A valine near the start of the target, a histone, lies beneath a cluster of nonpolar side chains from a 91-residue helical minibinder. It belongs to a largely hydrophobic surface bordered by lysine and arginine.

Target sequence: MLPIAAMARVIRKAGVKRVSADAIKELEKTVSGLAIELASDSAEMARHAGRKTIKKEDILLASGKA

Starting binder: SDDDDDTKTAVKGMIIDLLTLIMFIFIVFDAVKGAGNEKGAKWFKERQKPILDILVKTIQLLQKLDEGEDPEEIEAELKKLKDELEKILDD

Folding the sequences together gives this model.
């Protein structure tokens, strides 16, 4: 279970003064799915490169930012 | 054993929780940058490298767990990463 307080702190650091707990919960569900997918895709990038260790470049490729 | 499987499952959930928080930080601050919020964008720019380093290490812990490394040792390392991220967020 992701701590909602930590997510609220991130939103406040971004300059958003208020966000409902329900909105944070919905965002957590979406981002959790993306996180799992990113980890899986990063592992595939490392394997295709012939490596065991996932590197930053694998994560950037998996996220579409490379 | 069943006890080891339960521990592995719990540690995996903890890793996914931390990974989710880190990805949330990147997503939020991408939006901050696009909106022209200079203060928020500066806060993140100064910290994005150590946050990215934590992201890399967190994904590597998930890989180690899937490869059968000791969940208790992985949990100890995960707690250090969580503490590092909390310090950055308190800054």
């Amino acid at each position: 279970m992701l701590p909602i307080a930590a997510m609220a702190r991130v939103i406040r650091k971004a300059g958003v003064k208020r966000v409902s707990a329900d909105a944070i919960k919905e965002l957590e569900k979406t981002v959790s799915g993306l996180a799992i997918e990113l980890a899986s895709d990063s592992a595939e990038m490392a394997r295709h490169a012939g490596r065991k260790t996932i590197k930053k470049e694998d994560i950037l490729l998996a996220s579409g930012k490379a | 054993s069943d006890d080891d499987d339960d521990t592995k499952t719990a540690v995996k959930g903890m890793i996914i929780d931390l990974l989710t928080l880190i990805m949330f930080i990147f997503i939020v601050f991408d939006a901050v940058k696009g909106a022209g919020n200079e203060k928020g964008a500066k806060w993140f720019k100064e910290r994005q490298k150590p946050i990215l380093d934590i992201l890399v290490k967190t994904i590597q812990l998930l890989q180690k767990l899937d490869e059968g490394e000791d969940p208790e040792e992985i949990e100890a390392e995960l707690k250090k990463l969580k503490d590092e991220l909390e310090k950055i967020l308190d800054d």

That valine is target V10, and binder F24, on helix 1, reaches from it across to target L27 and V31. Binder helix 2 meets target I54, K56 and I59, while helix 3 offers acidic side chains to target R9.

Each round makes replacements in the template, the best design so far, and only improvements are carried forward. All structures and binding effects are computed and would need experiments to confirm them.

## Round 1: K49E+K82E

Neither binder lysine, K49 on helix 2 or K82 on helix 3, steadily touches the target. When evaluated, K49E+K82E is predicted to help binding, and it becomes the template. E49 forms a salt bridge with target K56, while E82 finds no steady partner. The pair probably suits the target's basic surface better.

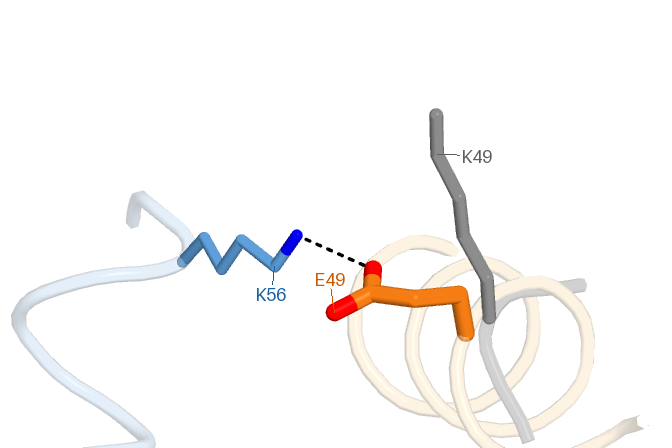
K49E beside target K56, with the old side chain gray, the new one orange and the target blue. Only one of the repeated predictions is pictured each time, with dashes for its possible hydrogen bonds; the text goes by what most predictions agree on, which may be fewer bonds.

## Round 2: I27M+W43M

Binder I27 rests against target V31, and binder W43 against target K13. I27M+W43M yields a binder expected to grip less firmly than the template. Both methionines keep those partners, but binder F29 loses target K13 and A14, and binder E86 loses its bridge to target R9. Flexible chains may support their neighbours less well.

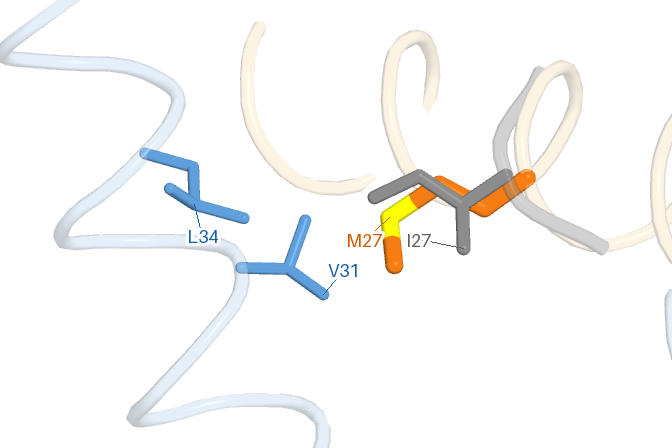
I27M with target V31 and L34.

## Round 3: L52W

Binder L52, on helix 2, lies along target K56. With L52W, predicted binding stays about level. The indole reaches target I59 and L60 as well, but binder D53 loses a salt bridge to K56, which may cancel the gain.

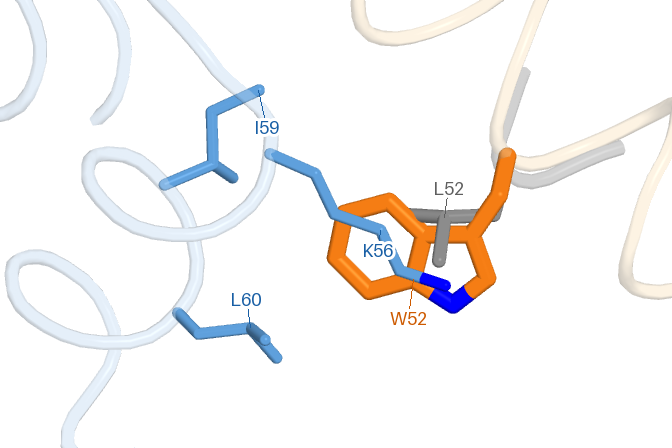
L52W with target K56, I59 and L60.

## Round 4: T20R+F29A

On binder helix 1, T20 sits against target V31 and S32, and F29 covers target K13 and A14. The computed outcome of T20R+F29A is a large loss of engagement. No reliable bound arrangement emerges, so contacts cannot explain it. Arginine may crowd the threonine's site while alanine gives up packing.

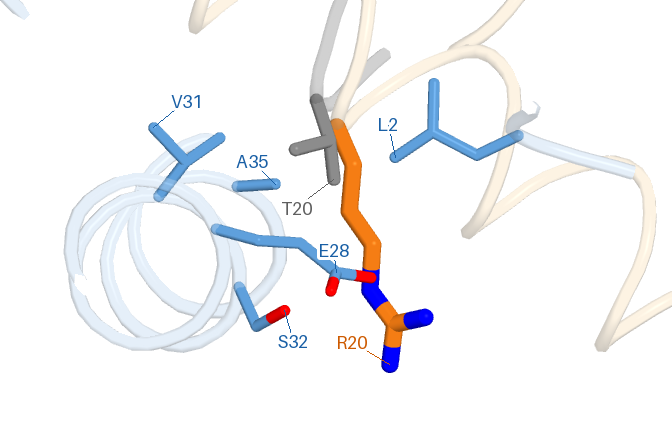
T20R with target L2, E28, V31, S32 and A35.

## Round 5: L19E+V56F

Binder L19 touches target A35, and binder V56 touches target K56 and I59. Modelling finds that L19E+V56F hurts binding badly. The binder can no longer be placed with confidence. Charge beside a nonpolar surface and an oversized ring are both plausible causes.

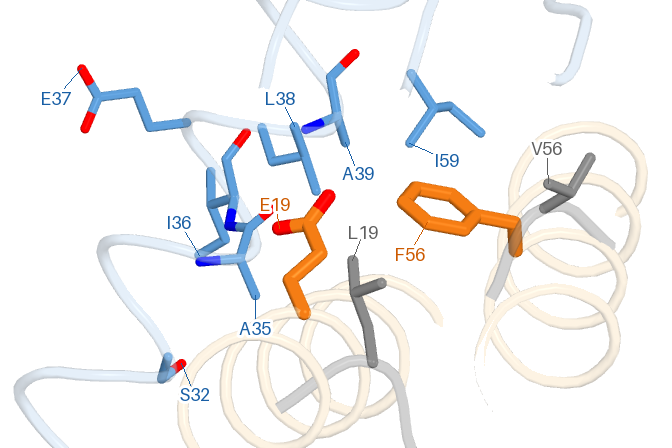
L19E+V56F laid onto the template's pose, near target A35, L38, A39 and I59.

## Round 6: T20Y+L21V

Binder T20 contacts target V31 and S32, and its neighbour L21 contacts target A6 and M7. T20Y+L21V gives a far weaker predicted grip than the template. Y20 shifts to target S32 and A35, and V21 to target M1, P3 and A6. The tyrosine may be too bulky between the helices, though its effect is not isolated.

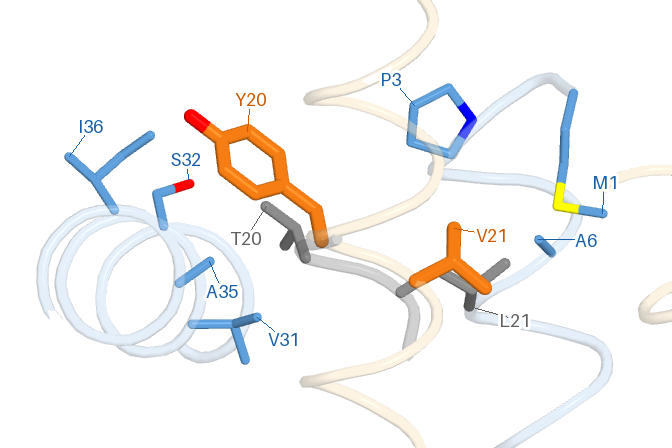
T20Y+L21V with target M1, P3, A6, V31, S32 and A35.

## Round 7: I59L

Binder I59, on helix 2, nestles among target L38, I54 and I59. With I59L, predicted binding goes up, and the replacement joins the template. Leucine trades target L38 for A39, binder L55 gains target I59, and binder Q60 and Q63 gain target T53. Moving the side chain's branch outward apparently lets the helix settle more closely.

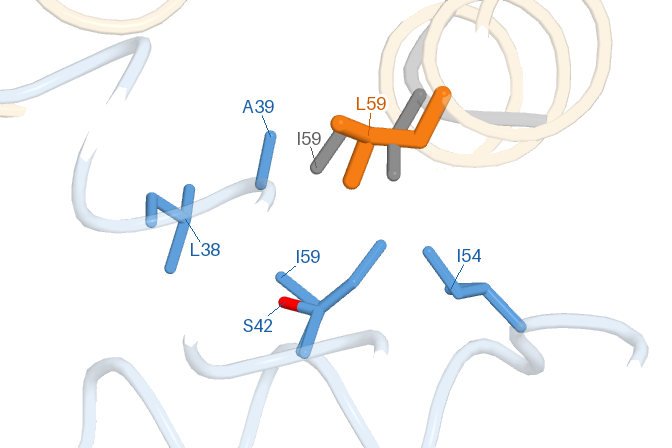
I59L with target L38, A39, S42, I54 and I59.

## Round 8: L21V+Q60E

Binder L21 touches target M1, A6 and M7, while binder Q60 touches target T53 and hydrogen-bonds to the I54 backbone. The modelled outcome of L21V+Q60E is essentially no change. V21 exchanges M7 for target P3, and E60 only grazes its partners. New contacts from binder E82 and L85 to target M1 may compensate. Tolerance of valine here casts suspicion on the tyrosine in round 6.

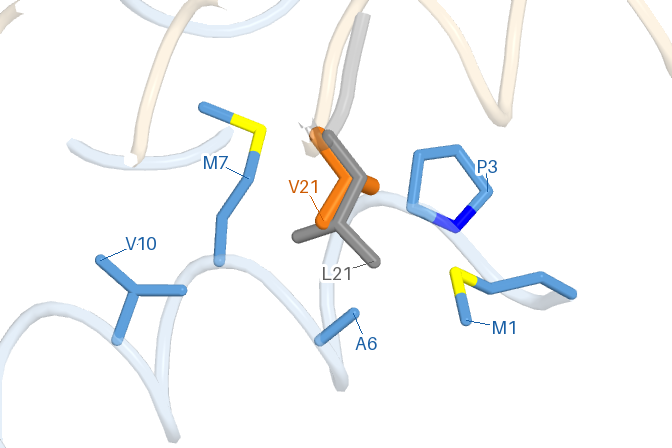
L21V with target M1, P3, A6, M7 and V10.

## Round 9: L21I+L89E

Binder L21 lies against target M1, A6 and M7, and binder L89, on helix 3, against target V10. On evaluation, L21I+L89E neither helps nor hurts predicted binding. I21 meets target P3 and A6. E89 bridges to target R9 and makes a backbone hydrogen bond to target K13, but binder E86 loses R9, so one salt bridge probably just substitutes for another.

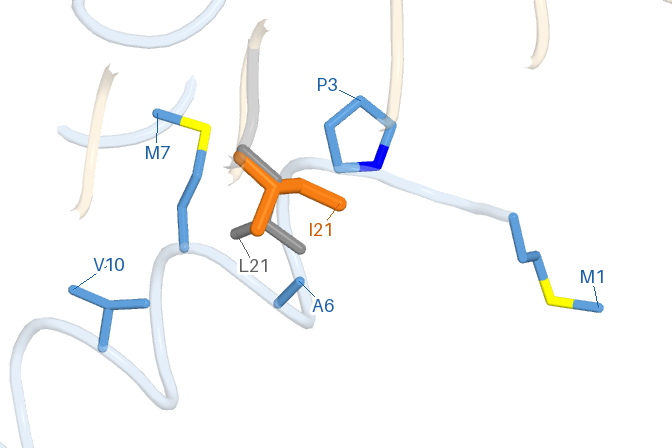
L21I with target M1, P3, A6, M7 and V10.

## Round 10: D17G+L52F

Binder D17 touches target P3 and sits near the like-charged target E28, while binder L52 leans on target K56. D17G+L52F yields a binder expected to hold about as firmly as the template. G17 has no steady contact, and F52 adds target I59 and L60. Binder E49 loses its salt bridge and L55 its packing, perhaps offsetting the wider coverage and reduced repulsion.

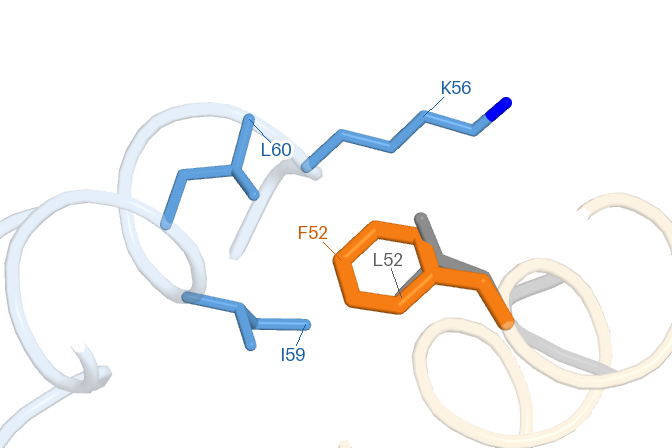
L52F with target K56, I59 and L60.

## Round 11: F29S+L89A

Binder F29 covers target K13 and A14, and binder L89 covers target V10. With F29S+L89A, computed binding drops sharply. S29 makes no lasting contact, and A89 has only a backbone hydrogen bond to target R9. Binder F44 picks up V10 and A14, but shrinking both residues likely strips too much nonpolar cover from this target helix.

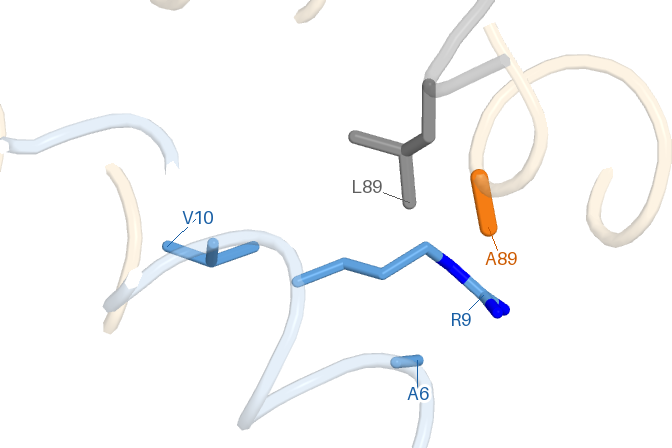
L89A with target A6, R9 and V10.

## Round 12: L21M

Binder L21 fits against target M1, A6 and M7. The predicted outcome of L21M is a loss of engagement. Methionine keeps A6 and M7 and swaps M1 for target L2, so the contacts explain little. Its more flexible chain may cost more to hold in place.

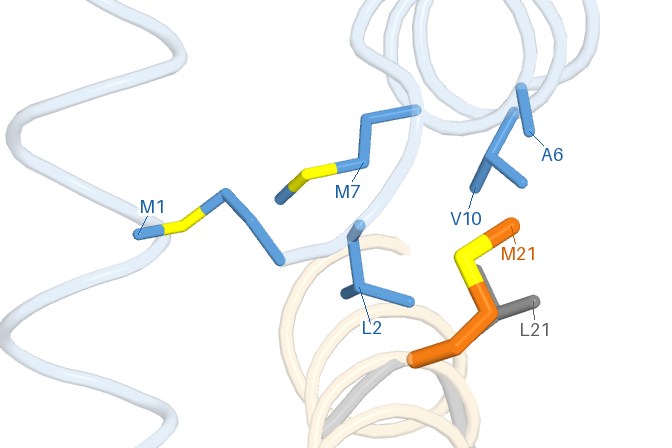
L21M with target M1, L2, A6, M7 and V10.

## Round 13: I25L+L62P

Binder I25 presses on target V10, while binder L62 only brushes target A39. Evaluation of I25L+L62P predicts that it hurts binding. L25 retains V10, but P62 has no steady contact, and binder Q60 and Q63 lose target T53. Q63 also loses a hydrogen bond to the target I54 backbone. Proline probably distorts this part of helix 2.

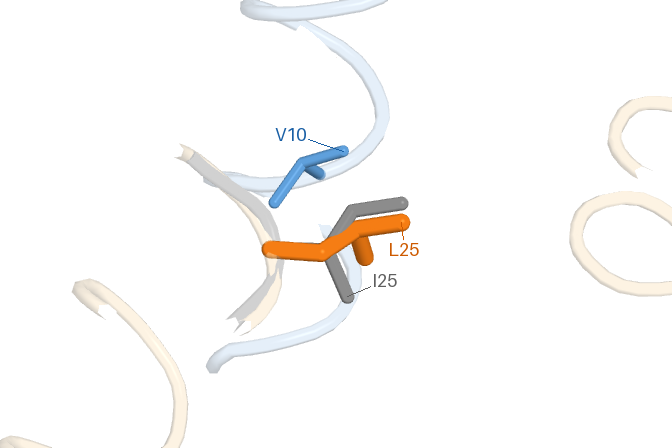
I25L with target V10.

## Round 14: L52K

Binder L52 rests on target K56. L52K yields a binder modelled to grip far less firmly than the template. The new lysine scarcely reaches K56. Since leucine, tryptophan and phenylalanine all serve here, the likely cause is the exchange of nonpolar packing for repulsion between positive charges.

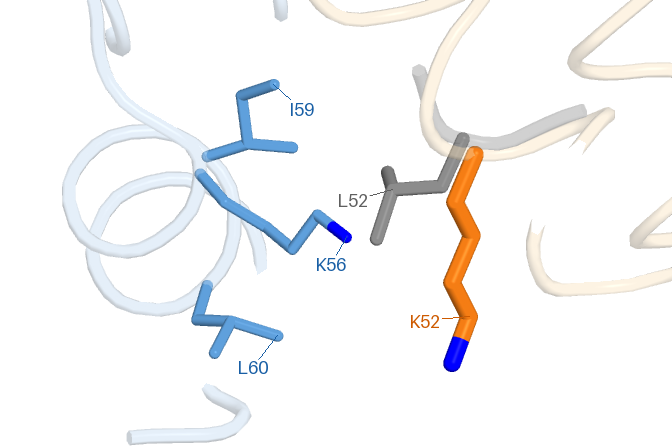
L52K with target K56, I59 and L60.

## Round 15: V56Q+Q60I

Binder V56 meets target K56 and I59, and binder Q60 meets target T53 and the I54 backbone. With V56Q+Q60I, predicted binding stays put. Q56 keeps the valine's partners, adds target K55 and hydrogen-bonds to the I54 backbone, while I60 touches only T53. The hydrogen bond in effect moves one helical turn, which may explain the even result.

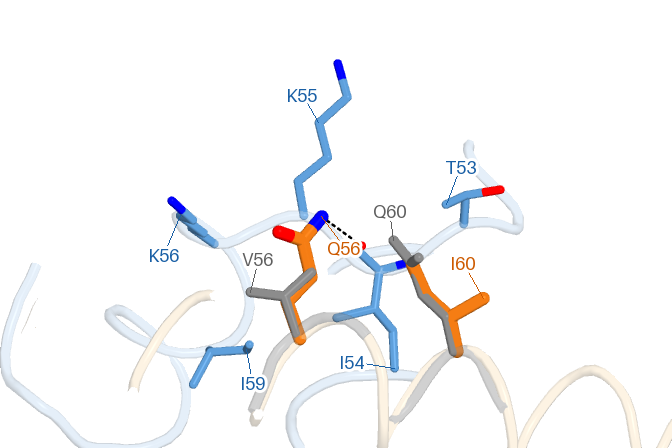
V56Q+Q60I with target T53, I54, K55, K56 and I59.

## Round 16: M23V+L89I

Binder M23, on helix 1, spans target L34, A35 and L38, and binder L89 touches target V10. The computed outcome of M23V+L89I is an improvement, and both replacements enter the template. V23 sits on target V31 and A35, and I89 keeps V10. These stiffer, β-branched side chains may fit more economically, though neither can be credited alone.

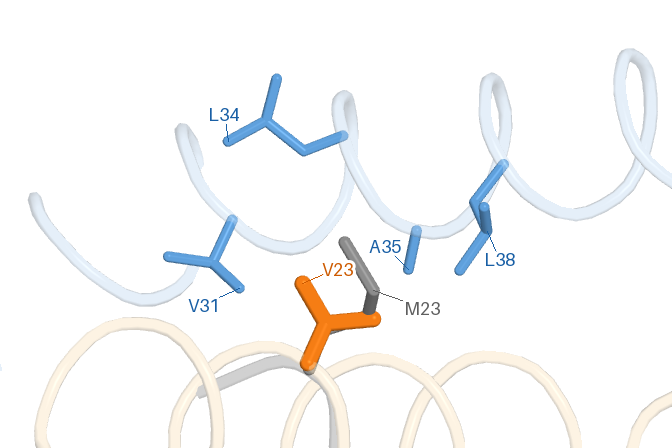
M23V with target V31, L34, A35 and L38.

## Round 17: F29M

Binder F29 lies over target K13 and A14. In the model, F29M neither helps nor hurts binding appreciably. Methionine makes no steady contact, but binder F44 gains target V10 and K13, possibly compensating. The ring at position 29 thus appears dispensable in this template.

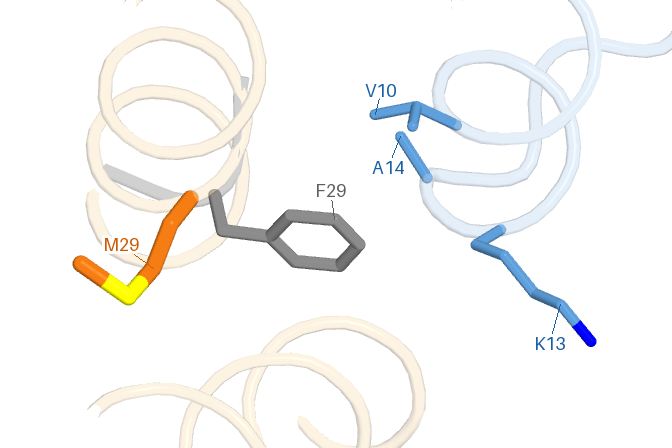
F29M with target V10, K13 and A14.

## Round 18: L19A+I27L

Binder L19 skims target A35 and A39, and binder I27 contacts target V31. L19A+I27L gives a predicted grip about equal to the template's. A19 still grazes A35, and L27 keeps V31, suggesting that little useful packing changes.

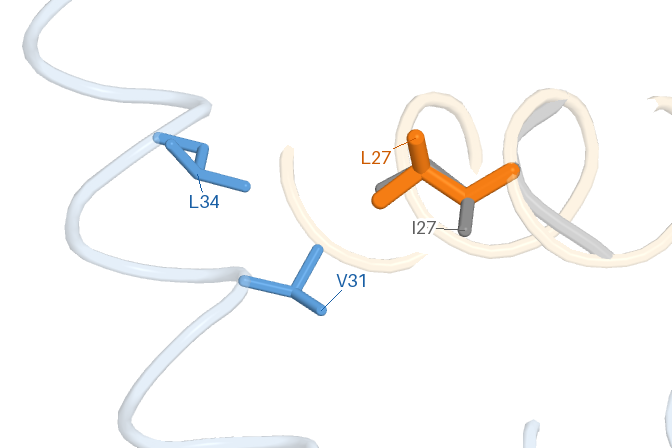
I27L with target V31 and L34.

## The resulting design

The best design carries K49E+K82E+I59L+M23V+L89I. It is predicted to bind far better than the starting binder, and its interface is modelled with confidence.

Final binder: SDDDDDTKTAVKGMIIDLLTLIVFIFIVFDAVKGAGNEKGAKWFKERQEPILDILVKTLQLLQKLDEGEDPEEIEAELKKLEDELEKIIDD

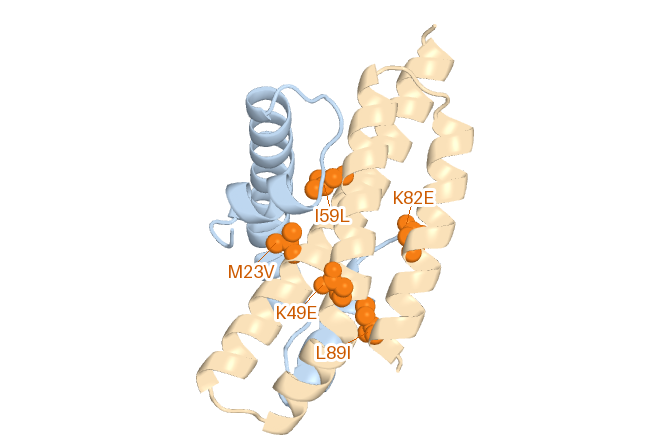
The final complex, with the target pale blue, the binder pale orange and the replaced side chains as orange spheres.

## What the target wants

The predictions favor a nonpolar core on binder helix 1, where F24, I25 and V28 surround target V10, and T20, V23 and I27 line target V31. A small residue suits position 20, and a branched aliphatic one suits 21. On helix 2, they favor leucine over isoleucine at 59, a hydrophobic side chain at 52, and glutamines that can hydrogen-bond to the target backbone around I54. Valine at 23 and isoleucine at 89 are favored as a pair, as are glutamates at 49 and 82. Acidic residues at the rim complement target K56 and R9.

The clearest things to avoid are lysine at binder position 52 and methionine at 21. Paired replacements also warn, less directly, against bulk at 20, proline in helix 2, methionines at 27 and 43, charge at 19 combined with a ring at 56, and shrinking 29 and 89 together. A side chain that touches more of the target may bring no predicted gain if its neighbours lose their hold.